# Mutating a nanobody against nitrite reductase

The target is nitrite reductase from Chromatiales bacterium, possibly a single domain of it.

Target sequence: MAKILIANRLTDGLVVFYAVDGNWVESIATGQMTFDDAAADRLLAAGLADEHSNRVIDPRLIDVTKTAGKLIPAVLREAIRAHGPTIAVDRTL

Starting nanobody, numbered sequentially like the target: QVQLQESGGGLVQAGGSLRLSCAASGRSISTDLMGWFRQAPGKEREFVAAIGASGSPTNYADSVKGRFTISRDNAKNTVYLQMNSLKPEDTAVYYCAAFERKPSGRIDRYWGQGTQVTVSS

All structures and outcomes here come from prediction, and no affinity is measured.

## Step 1: Arg101Leu + Pro103Tyr

With Arg101Leu + Pro103Tyr in the nanobody's CDR3, computed binding goes down. In the parent (the best design so far), Arg101 forms salt bridges with target Asp37 and Asp41 and lies against Leu44 and Leu61, while Pro103 only grazes target Asp63. The variant has no reliable pose, but leucine cannot pair with those acids, which may explain the loss.

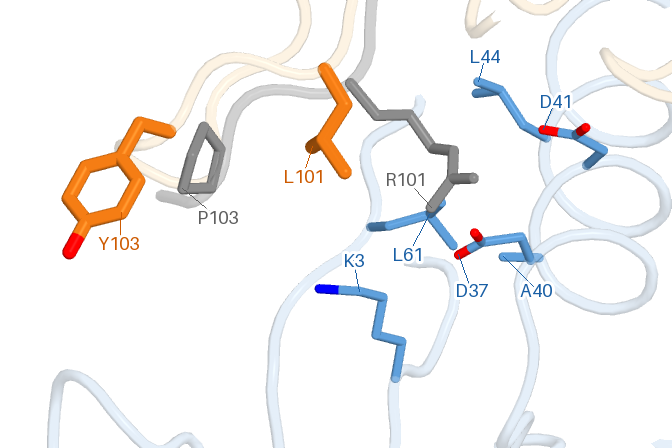
Arg101Leu + Pro103Tyr overlaid on the parent's pose near target Asp37 and Asp41, with old side chains gray, new ones orange and target residues blue. Dashes in these pictures mark polar contacts in a single prediction; the description keeps to bonds found in a majority of the models.

## Step 2: Ser56Ile + Phe99Ile

Ser56Ile + Phe99Ile is far superior by the score and becomes the parent. In CDR3, Ile99 keeps phenylalanine's hydrophobic contact with target Leu48. Position 56 in CDR2 has no consistent contact before or after, although neighboring Pro57 leaves target Ala38 and Arg42, and Thr58 meets Arg42 instead. These small shifts do not explain so large a gain.

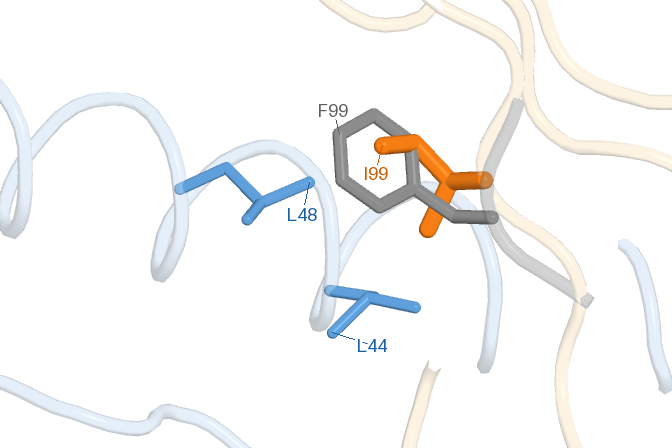
Phe99Ile beside target Leu44 and Leu48.

## Step 3: Leu33Asp + Gly105Asp

Computed binding goes down sharply with Leu33Asp + Gly105Asp, and the variant cannot be placed with confidence. Leu33 in CDR1 rests on target Asp41, Leu44 and Ala45, and Gly105 in CDR3 makes a backbone-to-backbone hydrogen bond with target Leu61. Aspartate at 33 would put negative charge against a largely nonpolar patch and beside another acid, a plausible cost.

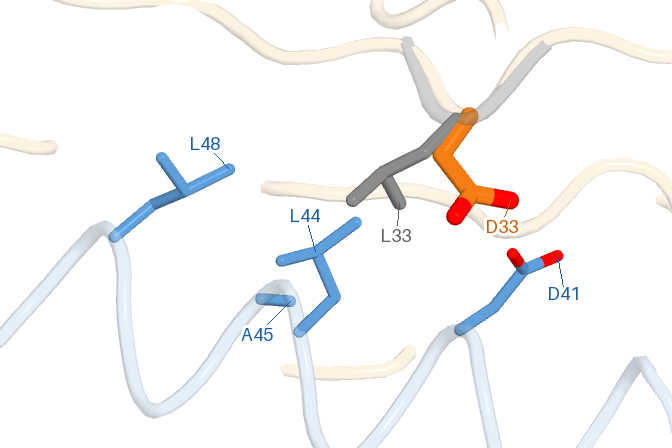
Leu33Asp overlaid on the parent's pose beside target Asp41, Leu44 and Ala45.

## Step 4: Asp32Tyr + Ile56Ser

Asp32Tyr + Ile56Ser is inferior by the score. Neither position holds the target steadily in either design. With serine restored, the binder's Pro57 returns to target Ala38 and Arg42, and Thr58 leaves Arg42. Ile56 may therefore help indirectly by positioning CDR2, but the CDR1 mutation could also cause the drop.

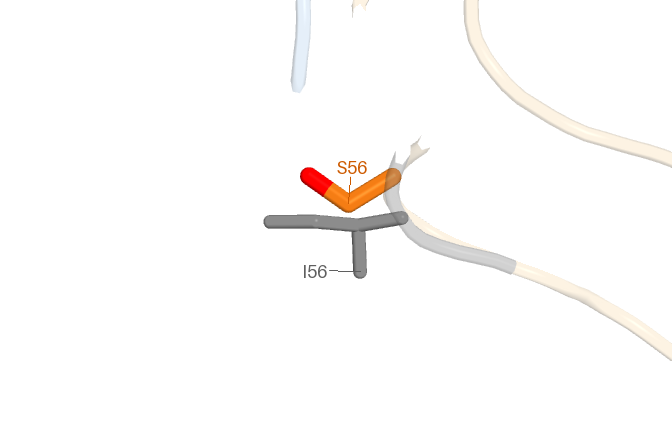
Ile56Ser, with no target residue near enough to draw.

## Step 5: Thr58Arg + Gly105Arg

Thr58Arg + Gly105Arg sends computed binding far down, leaving no dependable pose. The parent's Thr58 touches target Arg42 and Ala45, so an arginine here could meet both crowding and like charge. The second mutation might also disturb the backbone bond to target Leu61.

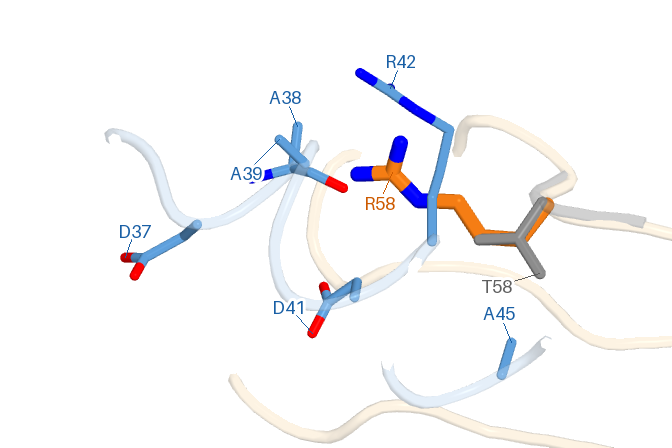
Thr58Arg overlaid on the parent's pose near target Arg42 and Ala45.

## Step 6: Leu33Asn + Arg101Leu + Arg109His

By the score, Leu33Asn + Arg101Leu + Arg109His is far inferior. Its pose is uncertain, but the mutations put three parental interactions at risk: Leu33's packing around target Leu44, Arg101's salt bridges to target Asp37 and Asp41, and Arg109's salt bridge from CDR3 to target Glu51. Histidine is shorter than arginine and mostly neutral, so it is probably a weak substitute.

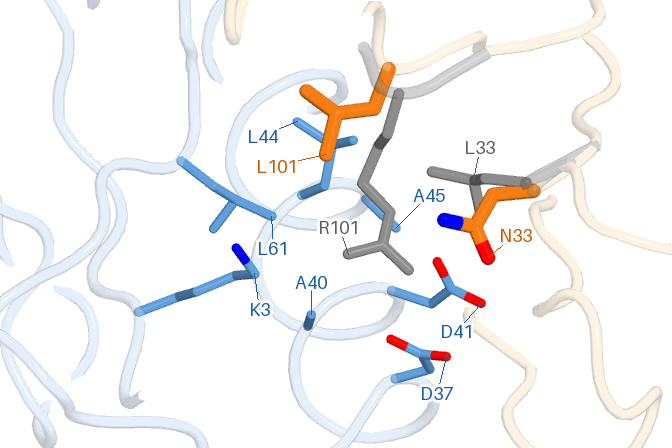
Arg101Leu and Leu33Asn overlaid on the parent's pose near target Asp37, Asp41 and Leu44.

## Step 7: Ala53Lys + Gly105Val

For Ala53Lys + Gly105Val, computed binding goes down steeply and no convincing complex emerges. Both original residues bond through their backbones, Ala53 in CDR2 to target Asp41 and Gly105 to target Leu61. Lysine might seem suited to an acidic neighbor, but its bulk, or valine's branching, could displace these bonds.

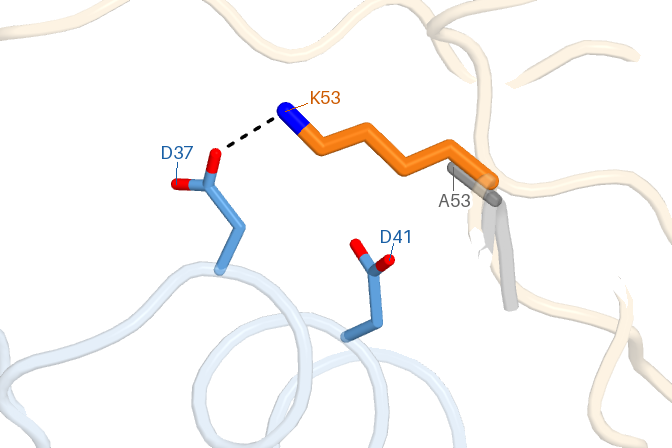
Ala53Lys near target Asp37 and Asp41.

## Step 8: Gly52Tyr + Asn59Pro

The CDR2 pair Gly52Tyr + Asn59Pro proves far inferior by the score. In the parent, Gly52 just reaches target Asp41, and Asn59 brushes target Ala45, Ala46 and Ala49. With no trustworthy pose, we can only infer that tyrosine lacks room or that proline distorts the backbone.

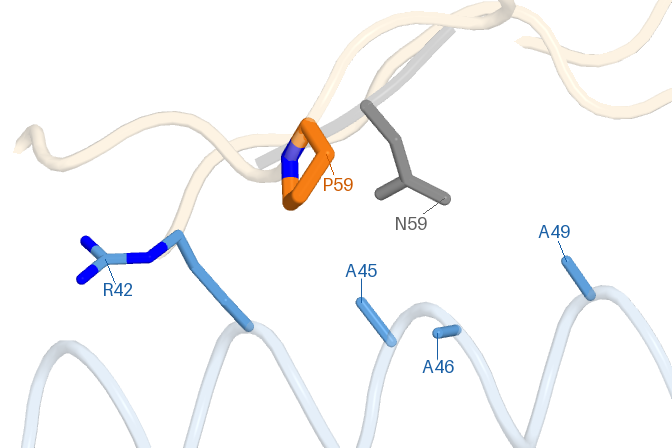
Asn59Pro near target Ala45, Ala46 and Ala49.

## Step 9: Ala53Asn + Thr58Glu

Computed binding goes down with Ala53Asn + Thr58Glu. Asn53 keeps the backbone hydrogen bond to target Asp41, while position 58 moves from target Arg42 and Ala45 to Asp41 and Arg42. The glutamate gains no salt bridge with Arg42 and now lies beside an acid, which may be unfavorable.

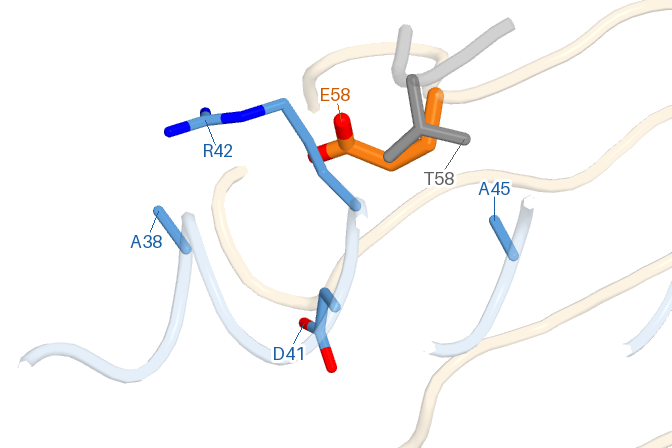
Thr58Glu among target Asp41, Arg42 and Ala45.

## Step 10: Asn59Val + Ser104Gly

With Asn59Val + Ser104Gly, computed binding goes up, and both mutations are carried forward. Val59 packs against target Ala45, which asparagine only skimmed; a small nonpolar side chain plausibly suits this alanine-rich helix face. Gly104 in CDR3, like serine, hardly contacts target Leu61. The binder's Pro57 also regains target Ala38 and Arg42 as Thr58 releases Arg42, so that rearrangement alone cannot predict an outcome.

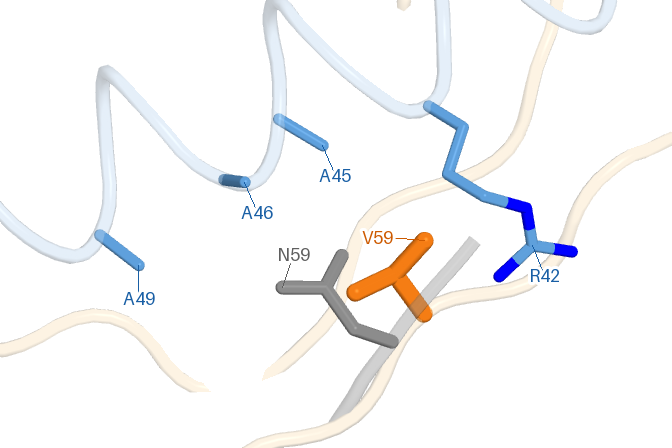
Asn59Val beside target Ala45, Ala46 and Ala49.

## Step 11: Ala53Leu + Arg109Leu

Ala53Leu + Arg109Leu is far inferior by the score, with its placement unresolved. Leucine at 109 cannot keep the salt bridge to target Glu51, and leucine at 53 may crowd the backbone bond to target Asp41. Either could account for the decline.

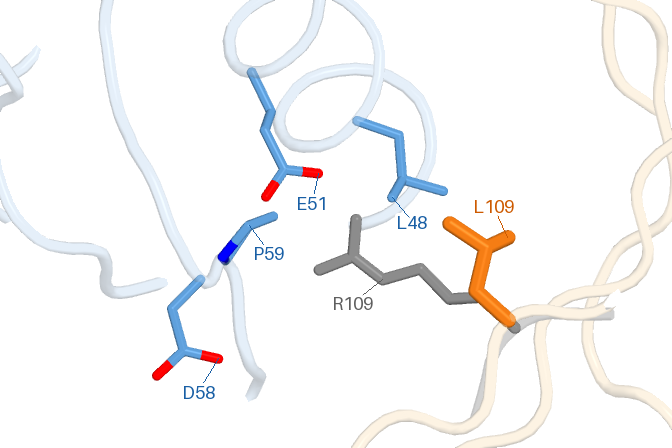
Arg109Leu overlaid on the parent's pose near target Leu48 and Glu51.

## Step 12: Asp32Asn + Gly105Tyr + Ile107Val

Asp32Asn + Gly105Tyr + Ile107Val is superior by the score and becomes the parent. Position 105 trades its backbone bond to target Leu61 for packing on Ile62, Asp63 and Val75, plus a hydrogen bond to Asp63. Tyrosine offers both a broad ring and a hydroxyl, suiting this mixed surface, so the earlier losses do not mean that glycine is required.

In CDR3, position 107 shifts from target Leu44 to Arg60, while position 32 still has no stable contact. The gain comes even though the binder's Arg101 loses both salt bridges and approaches the like-charged target Lys3.

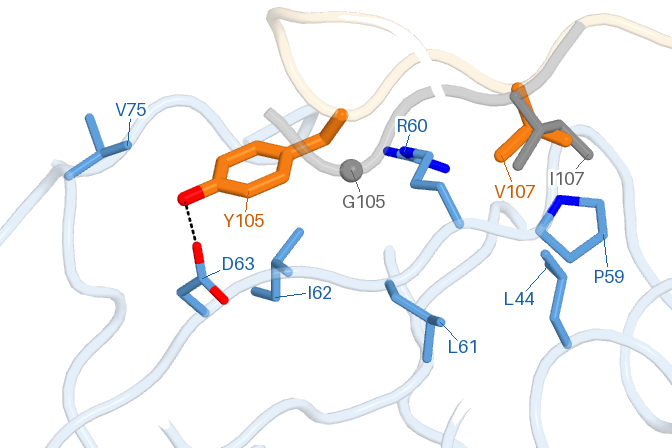
Gly105Tyr + Ile107Val near target Arg60, Ile62, Asp63 and Val75.

## Step 13: Arg101Asn + Val107Trp

Under Arg101Asn + Val107Trp, computed binding goes down heavily and the pose becomes unreliable. Asparagine removes the positive charge near target Lys3, but is probably too short to keep arginine's packing on target Leu44 and Leu61. Tryptophan may also be too large for valine's place against target Arg60.

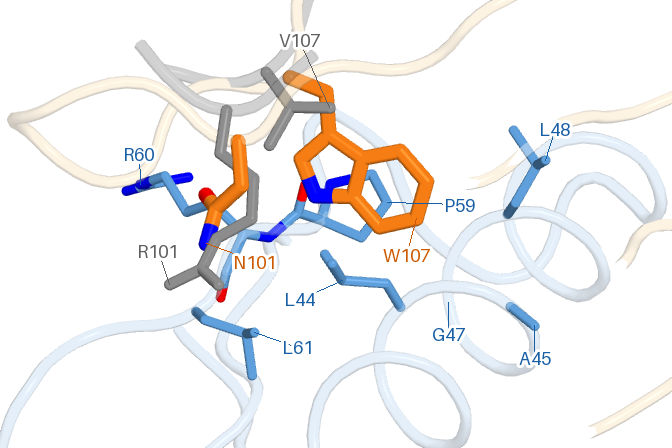
Val107Trp and Arg101Asn near target Leu44, Arg60 and Leu61.

## Step 14: Asn32Phe + Ile99Phe + Tyr105Gly

Asn32Phe + Ile99Phe + Tyr105Gly leaves computed binding about level, so the parent stays. Phe32 finds no steady partner, and Phe99 touches target Leu48 alone, whereas Ile99 also reaches Leu44. Gly105 gives up tyrosine's contacts and only skims target Arg60 and Leu61, and the binder's Arg45 loses a backbone bond to target His52. However, Arg101 recovers its salt bridges to target Asp37 and Asp41, which may offset these losses.

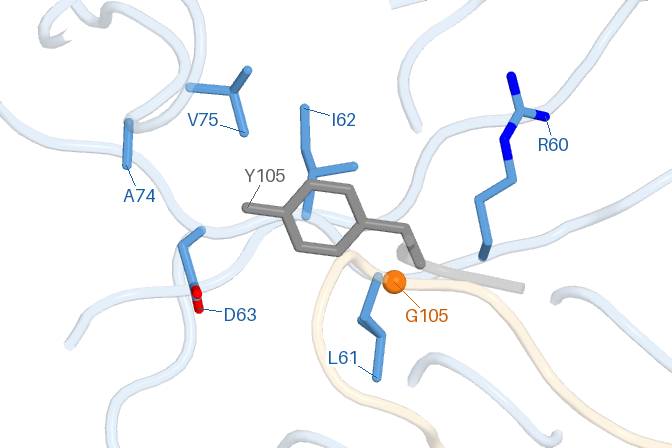
Tyr105Gly near target Ile62, Asp63 and Val75.

## Step 15: Gly52His + Ile99Tyr

The score marks Gly52His + Ile99Tyr as far inferior, and no clear pose is found. Histidine adds a ring where glycine sits at the edge of target Asp41. Tyrosine would bring a hydroxyl toward target Leu44 and Leu48, which Ile99 covers. Since phenylalanine is tolerated at 99, that hydroxyl or crowding at 52 seems a likelier cause than aromaticity.

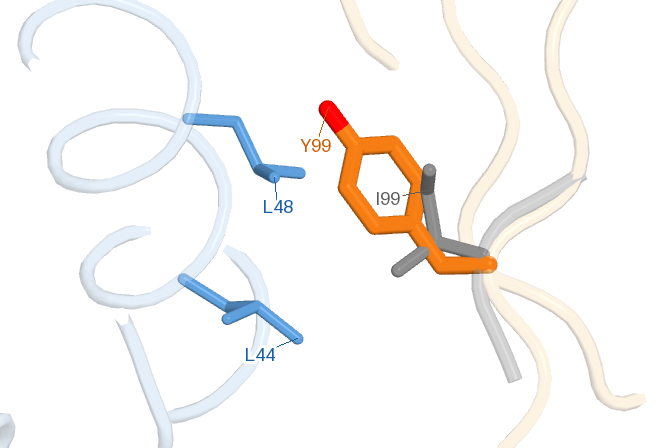
Ile99Tyr overlaid on the parent's pose beside target Leu44 and Leu48.

## Step 16: Leu33Arg + Ile99Trp

Leu33Arg + Ile99Trp takes computed binding far down, with no credible placement. The parent's Leu33 and Ile99 together cover target Leu44, Ala45 and Leu48. Arginine could in principle pair with target Asp41, but charge and extra bulk probably fit this nonpolar patch poorly.

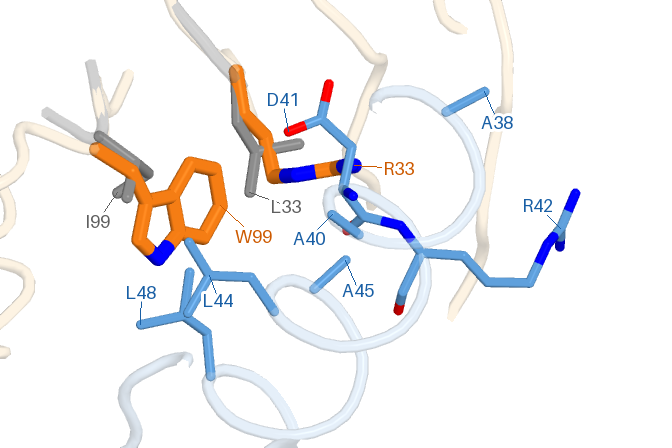
Leu33Arg + Ile99Trp overlaid on the parent's pose near target Asp41, Leu44, Ala45 and Leu48.

## What the predictions favor

The best design comes from step 12 and carries Asp32Asn + Ser56Ile + Asn59Val + Phe99Ile + Ser104Gly + Gly105Tyr + Ile107Val. It is far superior to the start by the score, with a moderately confident predicted interface.

Final sequence: QVQLQESGGGLVQAGGSLRLSCAASGRSISTNLMGWFRQAPGKEREFVAAIGASGIPTVYADSVKGRFTISRDNAKNTVYLQMNSLKPEDTAVYYCAAIERKPGYRVDRYWGQGTQVTVSS

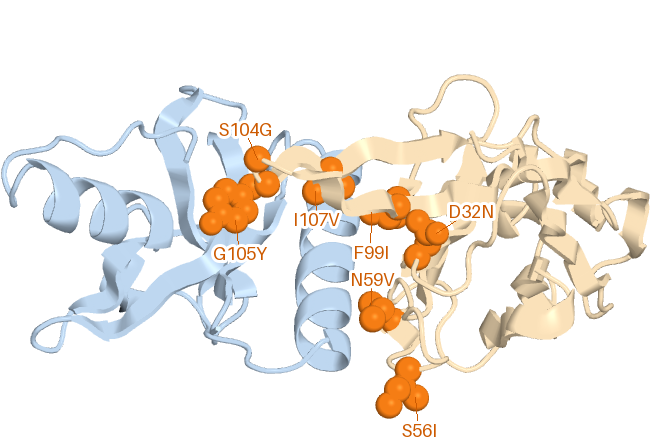
The final complex, with the target pale blue, the binder pale orange and side chains that differ from the start as orange spheres.

Because mutations come in groups, each preference is an inference. The predictions favor compact hydrophobic side chains on the target helix bearing Leu44, Ala45 and Leu48, supplied by the binder's Leu33, Val59 and Ile99. In CDR2, Ile56 and Pro57 cover target Ala38, while small residues at 52 and 53 appear to suit the close approach to target Asp41.

In CDR3, they favor Arg109 paired with target Glu51, a long Arg101 against target Leu44 and Leu61, and a modest aliphatic residue at 107. Tyr105 fits target Ile62, Asp63 and Val75, although a design with glycine there and Arg101's salt bridges restored fares similarly. The unmutated framework contributes too: Phe37, Arg45 and Trp111 meet target His52, Phe47 rests on target Ala49, and Glu44 hydrogen-bonds to target Asn54.

The predictions argue against polar or charged residues at binder position 33, rings at 52, larger residues at 53, charge at 58 and proline at 59. They also disfavor tyrosine or tryptophan at 99, aspartate, arginine or valine at 105, tryptophan at 107, and replacing Arg101 or Arg109.